Side-chain replacements in a nanobody against Sirex odorant binding protein 11

The target was odorant binding protein 11 from Sirex, with the sequence: MKSFFLICFLCISGTLAARPKAETKEECYKSSGLTADDVKAVKSSSLTPEQQKVLGAYFVCFLKDRGILSDNGHFDIEASKKDIEPEHLEIAQPVLEVCGKDEGSNALETTMKLLMCTKEKSGNVLFETLDLF

The starting nanobody, numbered sequentially along its chain, was: EVQLVESGGGLVQAGGSLRLFCAASGFTSGDSFMAWLRQAPGKRREWVALINVQNTEIYADSVKDRFTISRDNAKNTVSLQMNSLKPEDTAIYFCARFRSTRLKLWGQGTQVTVSS

Structure prediction before any mutation:
């Protein structure tokens, strides 16, 4: 009987696609030390170097936990699009396809380039709608 | 009363240029993300270029450095300058308005045909 292979395959696929963002956020808030005041600073574009470091650590954690960012700084554009609710893809897809190509030399650098590009291309609209905080 | 009307489409030989125009009425286009989308025969509609409320431009790889989106707030229009046209650019081109991240309004489209 090969029925257990089918069950295992569905479980793996389901668990990879089904992890709630709330669990990722809780873990990454804890590991980074990101505060509500730091999140407000993202919208104002007035980040101190300390806030940039904490924000970078938060998003490195977030993107890696969701299978979007590799340890060496590769950003998986297709994985990122799959992690976004379909109703937001009309704006998110163009921004990710443009901003997700400019990788850095490591995970933190790639993440910071992505965040700055996303802010430039979308203003605050993606940060307000994609449930990132 | 609220509508988008595209114009400027036509037949052009490969290597040529066209300029598309999108006239907005019933709303102020400068307050919205505006886009050009296109649909080729047998293909899904795809994004071509976007312009955000700060006039920052975003281009698909297939058109980058050949197409330029711009906005004229005085005329309430968005335009698409298309240079170095290729047969694969043949499509119906649609102007679109977003509210937040959702596409909420689009026009009837204008046909662009690029002959080889």

All structures and binding effects here are computed estimates that only experiments could confirm.

The first variant was Phe33→Val/Val53→Ser. Phe33, in the binder's CDR1, lay against target Ile91 and Ser122, while Val53 in CDR2 had no lasting contact. Once the replacements were made, the predicted interaction was strengthened, and this became the working design. Val33 kept the old contacts and added target Val125, while Ser53 remained free. In CDR3, Lys104 gained a salt bridge to target Glu90 and a hydrogen bond to the backbone of Glu87, although Thr101 let go of target His88. The smaller valine may have let the nonpolar surfaces fit more closely, but neither replacement was tested alone.

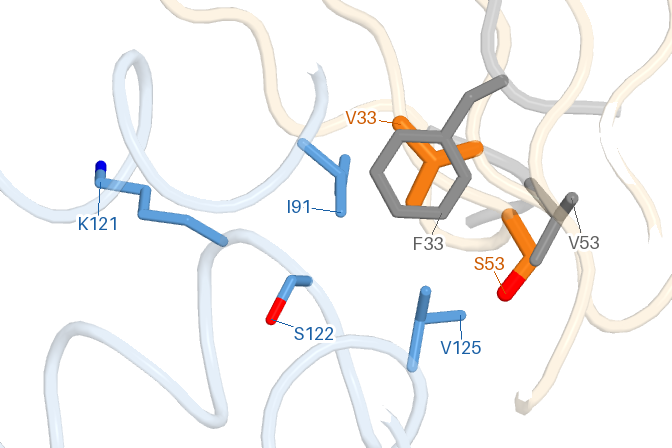
Phe33→Val/Val53→Ser near target Ile91, Lys121, Ser122 and Val125, with old side chains gray, new ones orange and target residues blue. Dashes in these pictures mark polar contacts in a single prediction; a bond that most other predictions lack is treated as absent in the text.

Next came Val33→Pro/Leu50→Gly. Val33 touched target Ile91, Ser122 and Val125, and Leu50 in CDR2 rested on target Pro94. With this pair, the binder was predicted to rank far below the working design, which was kept. No reliable bound arrangement emerged. Proline restricts the backbone and glycine removes a side chain, so either could have disrupted the nonpolar packing.

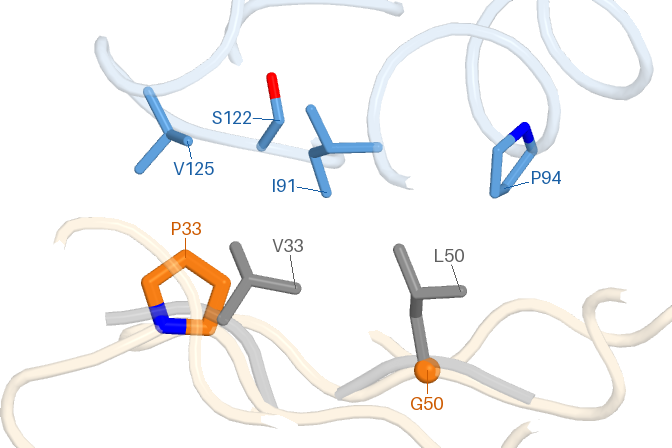
Val33→Pro/Leu50→Gly laid onto the earlier design's pose, with target Ile91, Pro94, Ser122 and Val125.

The third variant was Tyr59→Ile/Phe98→Lys/Arg99→Ile/Thr101→Tyr. Phe98 in CDR3 pressed against target Glu90 and Ile91. The others made only glancing contacts: Tyr59 with target Val98, Arg99 with Val125, and Thr101 with Glu128 and Thr129. Should all four be made, the prediction ran, recognition would deteriorate sharply, so none was retained. The complex could not be modelled with confidence. Placing a charged lysine against target Ile91 was a plausible cause, though any of the four could have contributed.

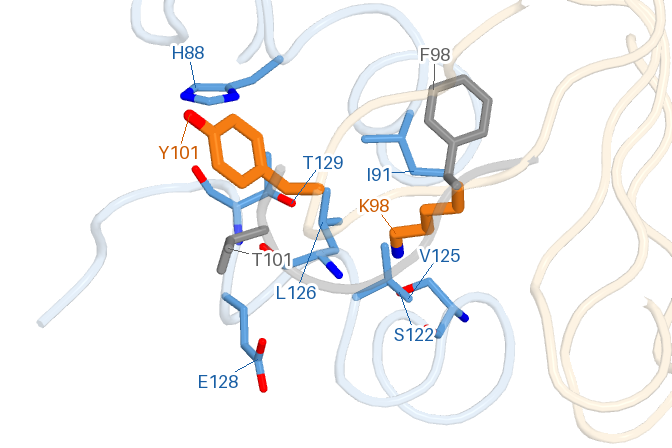
Thr101→Tyr and Phe98→Lys laid onto the earlier design's pose, with target residues including His88, Ile91, Val125, Glu128 and Thr129.

Phe98→Tyr was then tried alone, adding a hydroxyl to the ring that lay on target Glu90 and Ile91. When it was introduced, predicted binding declined steeply, and Phe98 stayed. Again there was no trustworthy pose to inspect. A hydroxyl needs room and is costly to strip of water, which may have mattered in a closely packed site.

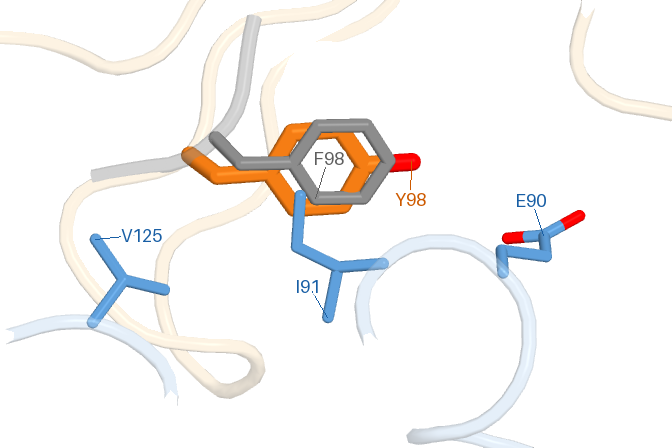
Phe98→Tyr with target Glu90, Ile91 and Val125.

Arg99→Ser changed a CDR3 residue that only brushed target Val125. Set against the working design, this variant was predicted to bind tighter, and it took over that role. Ser99 grazed target Val125 and Thr129, and binder Arg102 gained a hydrogen bond to the backbone of target Glu128, while Trp47 lost contact with target Val98. Since serine itself touched so little, the benefit was probably indirect: removing a long, charged side chain may have let the loop settle.

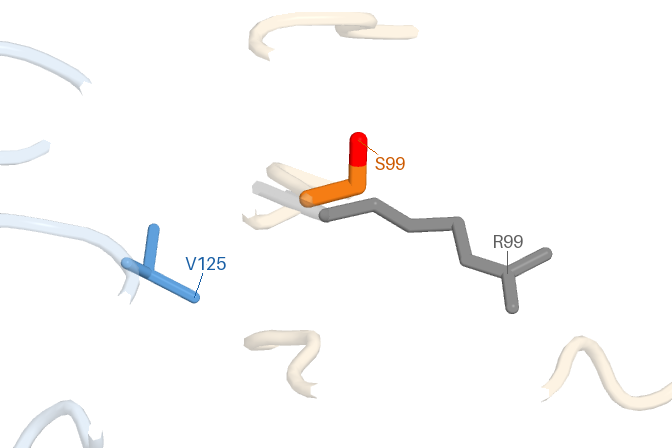
Arg99→Ser with target Val125.

Ile58→Gly altered a CDR2 residue that lay across target Pro94, Val98 and Lys121. Once it was made, the modelled interaction was severely undermined, and the replacement was dropped. No dependable pose was found. Isoleucine could cover both the nonpolar helix face and the hydrocarbon stem of the target lysine, and glycine presumably left that patch bare.

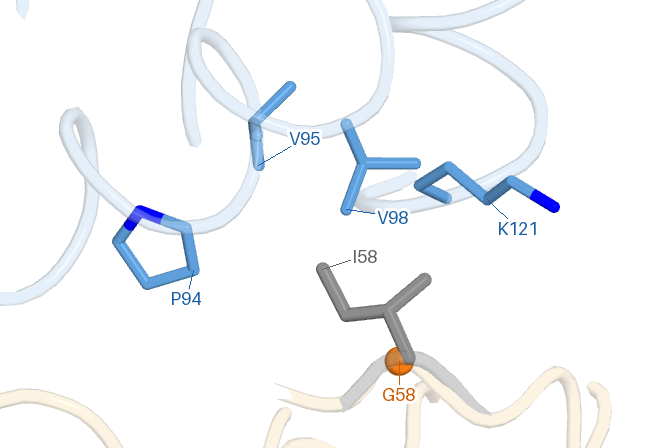
Ile58→Gly laid onto the earlier design's pose, with target Pro94, Val95, Val98 and Lys121.

Phe98→Tyr returned, now alongside Ser99, with the original ring still on target Glu90 and Ile91. With tyrosine, the binder likely ranked below the working design, which stood unchanged. This time a pose was obtained, and Tyr98 touched the same target residues. The contacts thus did not explain the loss, although it agreed with the idea of a poorly accommodated hydroxyl.

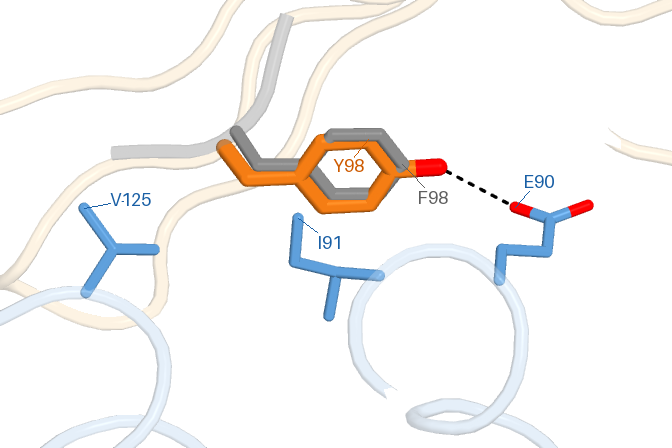
Phe98→Tyr in the Ser99 background, with target Glu90, Ile91 and Val125.

Thr56→Ser removed a methyl group from a CDR2 residue that leaned on target Lys121. Should this replacement be made, recognition was expected to continue about unaltered, and Thr56 was kept. Ser56 traded the packing for a hydrogen bond to the backbone of target Glu120. Either small hydroxyl-bearing side chain seemed adequate here.

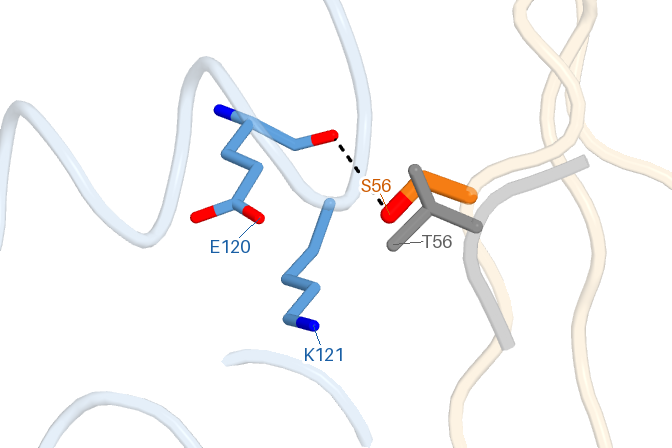
Thr56→Ser with target Glu120 and Lys121.

Ile58→Glu put an acid in place of the side chain spanning target Pro94, Val98 and Lys121. When it was introduced, predicted binding fell heavily, so Ile58 remained. The variant could not be placed reliably on the target. Glutamate might in principle have paired with the target lysine, but this result and the glycine one together suggested that the patch needed nonpolar cover.

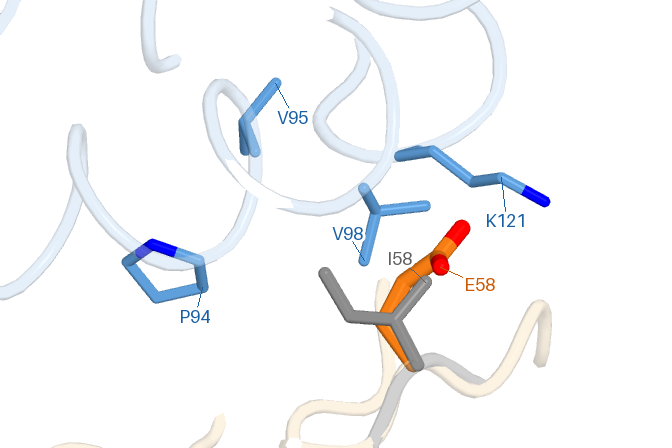
Ile58→Glu laid onto the earlier design's pose, with target Pro94, Val95, Val98 and Lys121.

Thr56→Ser/Phe98→Tyr combined replacements at the residues touching target Lys121 and target Glu90 and Ile91, respectively. Compared with the working design, the variant was predicted to bind more weakly and was set aside. Ser56 only skimmed target Glu120 and Lys121. Tyr98 kept its packing and formed a hydrogen bond to target Glu90, while Arg102 lost its bond to target Glu128. The single replacements pointed to tyrosine as the likelier cause, and its new hydrogen bond apparently did not repay the cost.

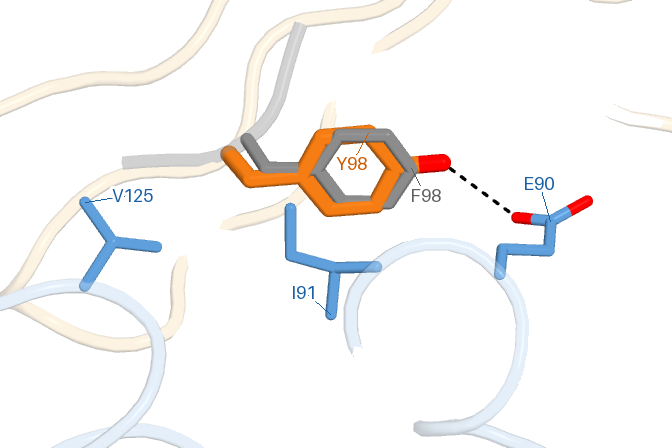
Phe98→Tyr in the double variant, with target Glu90, Ile91 and Val125.

The next variant was Asp31→Tyr/Gln54→Asn/Glu57→Thr/Lys104→Arg. Asp31 in CDR1 was hydrogen-bonded to the backbone of target Asn124, while Gln54 and Glu57 in CDR2 had no persistent contacts. Lys104 bonded to the backbone of target Glu87 and paired with target Glu90. Once these replacements were made, the computed interaction was strengthened, and all four entered the working design. Tyr31 lay along target Ser122, Gly123 and Val125 and hydrogen-bonded to the Gly123 backbone. Asn54 stayed free, and Thr57 grazed target Lys121. Arg104 kept the backbone bond and packed against target Glu87, but lacked the salt bridge. Ile58 shifted from target Pro94 to Val95. The broad surface of Tyr31 offered a reasonable explanation, though its share was not isolated.

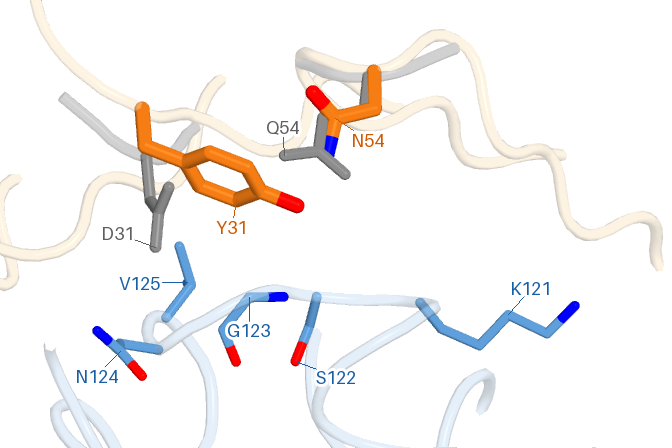
Asp31→Tyr and Gln54→Asn with target Lys121, Ser122, Gly123, Asn124 and Val125.

Leu50→Phe enlarged the binder side chain resting on target Pro94. With phenylalanine, the binder was expected to rank below the working design, and Leu50 was retained. Phe50 reached target Ile91, Val95 and Lys121 as well as Pro94, so wider contact did not mean a better fit. The rigid ring may have crowded a space that suited leucine.

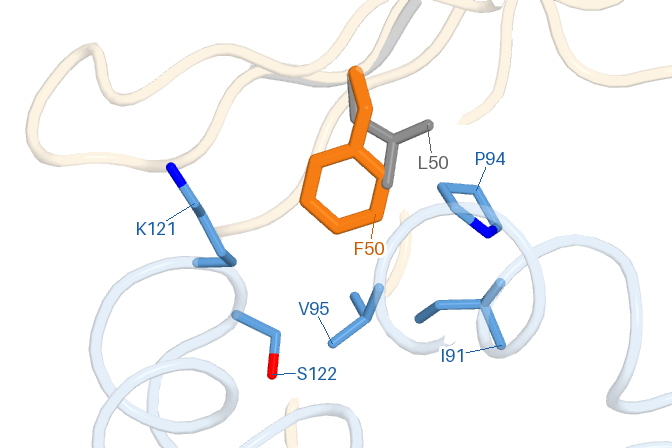
Leu50→Phe with target Ile91, Pro94, Val95, Lys121 and Ser122.

Gly30→Ser/Tyr31→Asp changed neighbouring CDR1 residues. Gly30 had no regular partner, whereas Tyr31 covered target Ser122, Gly123 and Val125. Should both be made, recognition was predicted to deteriorate, and neither was adopted. Ser30 and Asp31 both lacked stable contacts. Ser100 gained contact with target Glu128 and Arg104 formed a salt bridge to target Glu90, but these did not compensate. Loss of the tyrosine's packing was the likeliest reason, although Ser30 could also have affected the loop.

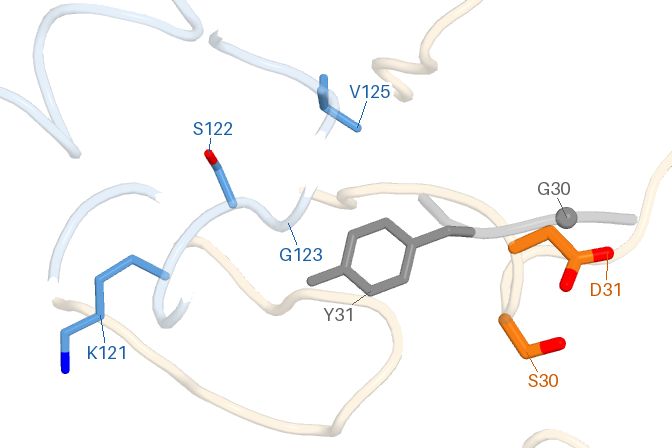
Gly30→Ser/Tyr31→Asp with target Lys121, Ser122, Gly123 and Val125.

Another variant was Tyr31→Asp/Thr57→Ala/Phe98→Tyr/Arg102→Gly. On the target, Tyr31 covered Ser122, Gly123 and Val125, Thr57 grazed Lys121, Phe98 lay on Glu90 and Ile91, and Arg102 rested against Glu128 and Thr129. When these were introduced, predicted binding declined, and the working design was kept. Asp31 recovered its bond to the backbone of target Asn124, while Ala57 and Gly102 had no lasting contacts. Tyr98 hydrogen-bonded to target Glu90 but packed only against Ile91. Packing was lost in several places, so no single replacement could be blamed.

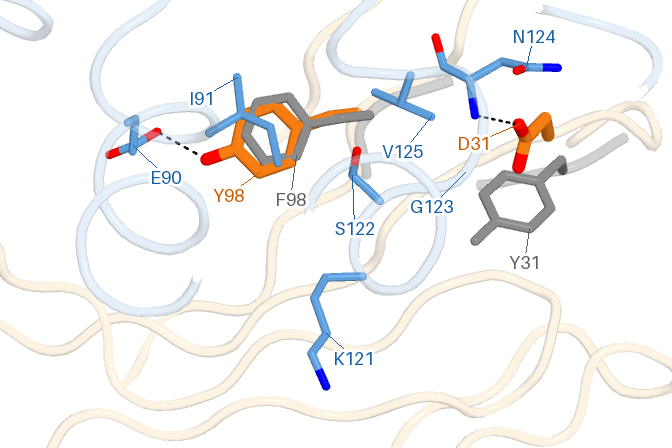
Tyr31→Asp and Phe98→Tyr with target Glu90, Ile91 and Lys121 through Val125.

Thr56→Ser was revisited in the newer background, where threonine still leaned on target Lys121. The variant and the working design were predicted to bind about equally, and Thr56 stayed. Ser56 and the backbone of Thr57 both hydrogen-bonded to target Lys121, and Ile58 regained target Pro94. As before, polar contact seemed to substitute for the lost packing without a net gain.

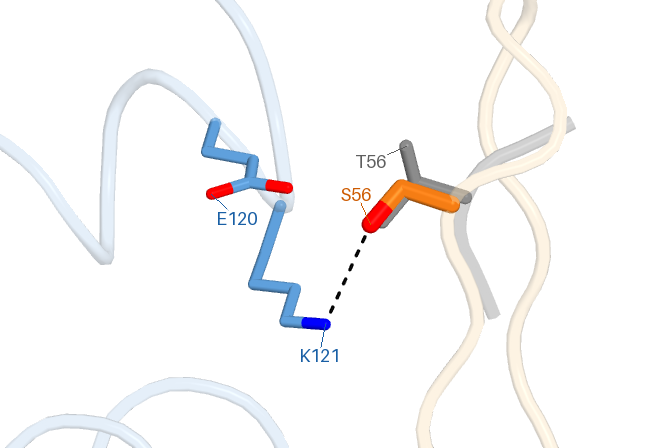
Thr56→Ser in the Tyr31 background, with target Glu120 and Lys121.

The best design overall carried Asp31→Tyr/Phe33→Val/Val53→Ser/Gln54→Asn/Glu57→Thr/Arg99→Ser/Lys104→Arg. It was predicted to bind far better than the starting nanobody, through a confidently modelled interface. Its sequence was: EVQLVESGGGLVQAGGSLRLFCAASGFTSGYSVMAWLRQAPGKRREWVALINSNNTTIYADSVKDRFTISRDNAKNTVSLQMNSLKPEDTAIYFCARFSSTRLRLWGQGTQVTVSS

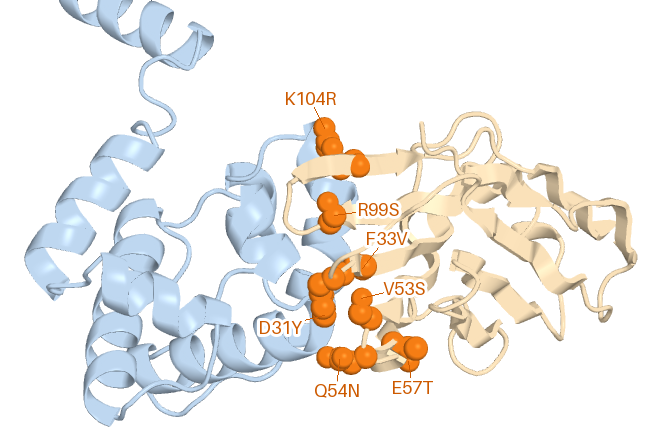
The whole final complex, with the target pale blue, the binder pale orange and side chains that differ from the start as orange spheres.

For this target, the predictions favored well-fitted nonpolar cover over the helix face from Ile91 to Val98 and over neighbouring Lys121 to Val125. In the binder, that meant isoleucine at 58, leucine at 50 and phenylalanine at 98. Tyrosine at 31 and valine at 33 also belonged to the favored set, although both arrived with other replacements. Serine was preferred to arginine at 99, and position 56 accepted threonine or serine.

Polar contacts surrounded this core. Binder Asn52 bonded to the backbone of target Glu120 and Lys121, and Arg104 to that of Glu87, while Arg102 rested on target Glu128 and Thr129. The framework also took part, with Trp47 on target Gln93, Pro94 and Glu97, and Leu37, Arg45 and Trp106 around target Glu90, though these residues were never varied. The predictions argued against glycine or glutamate at binder position 58, phenylalanine at 50 and tyrosine at 98, and less directly against aspartate at 31 and the pairing of Pro33 with Gly50. Extra contacts or hydrogen bonds did not by themselves improve predicted binding.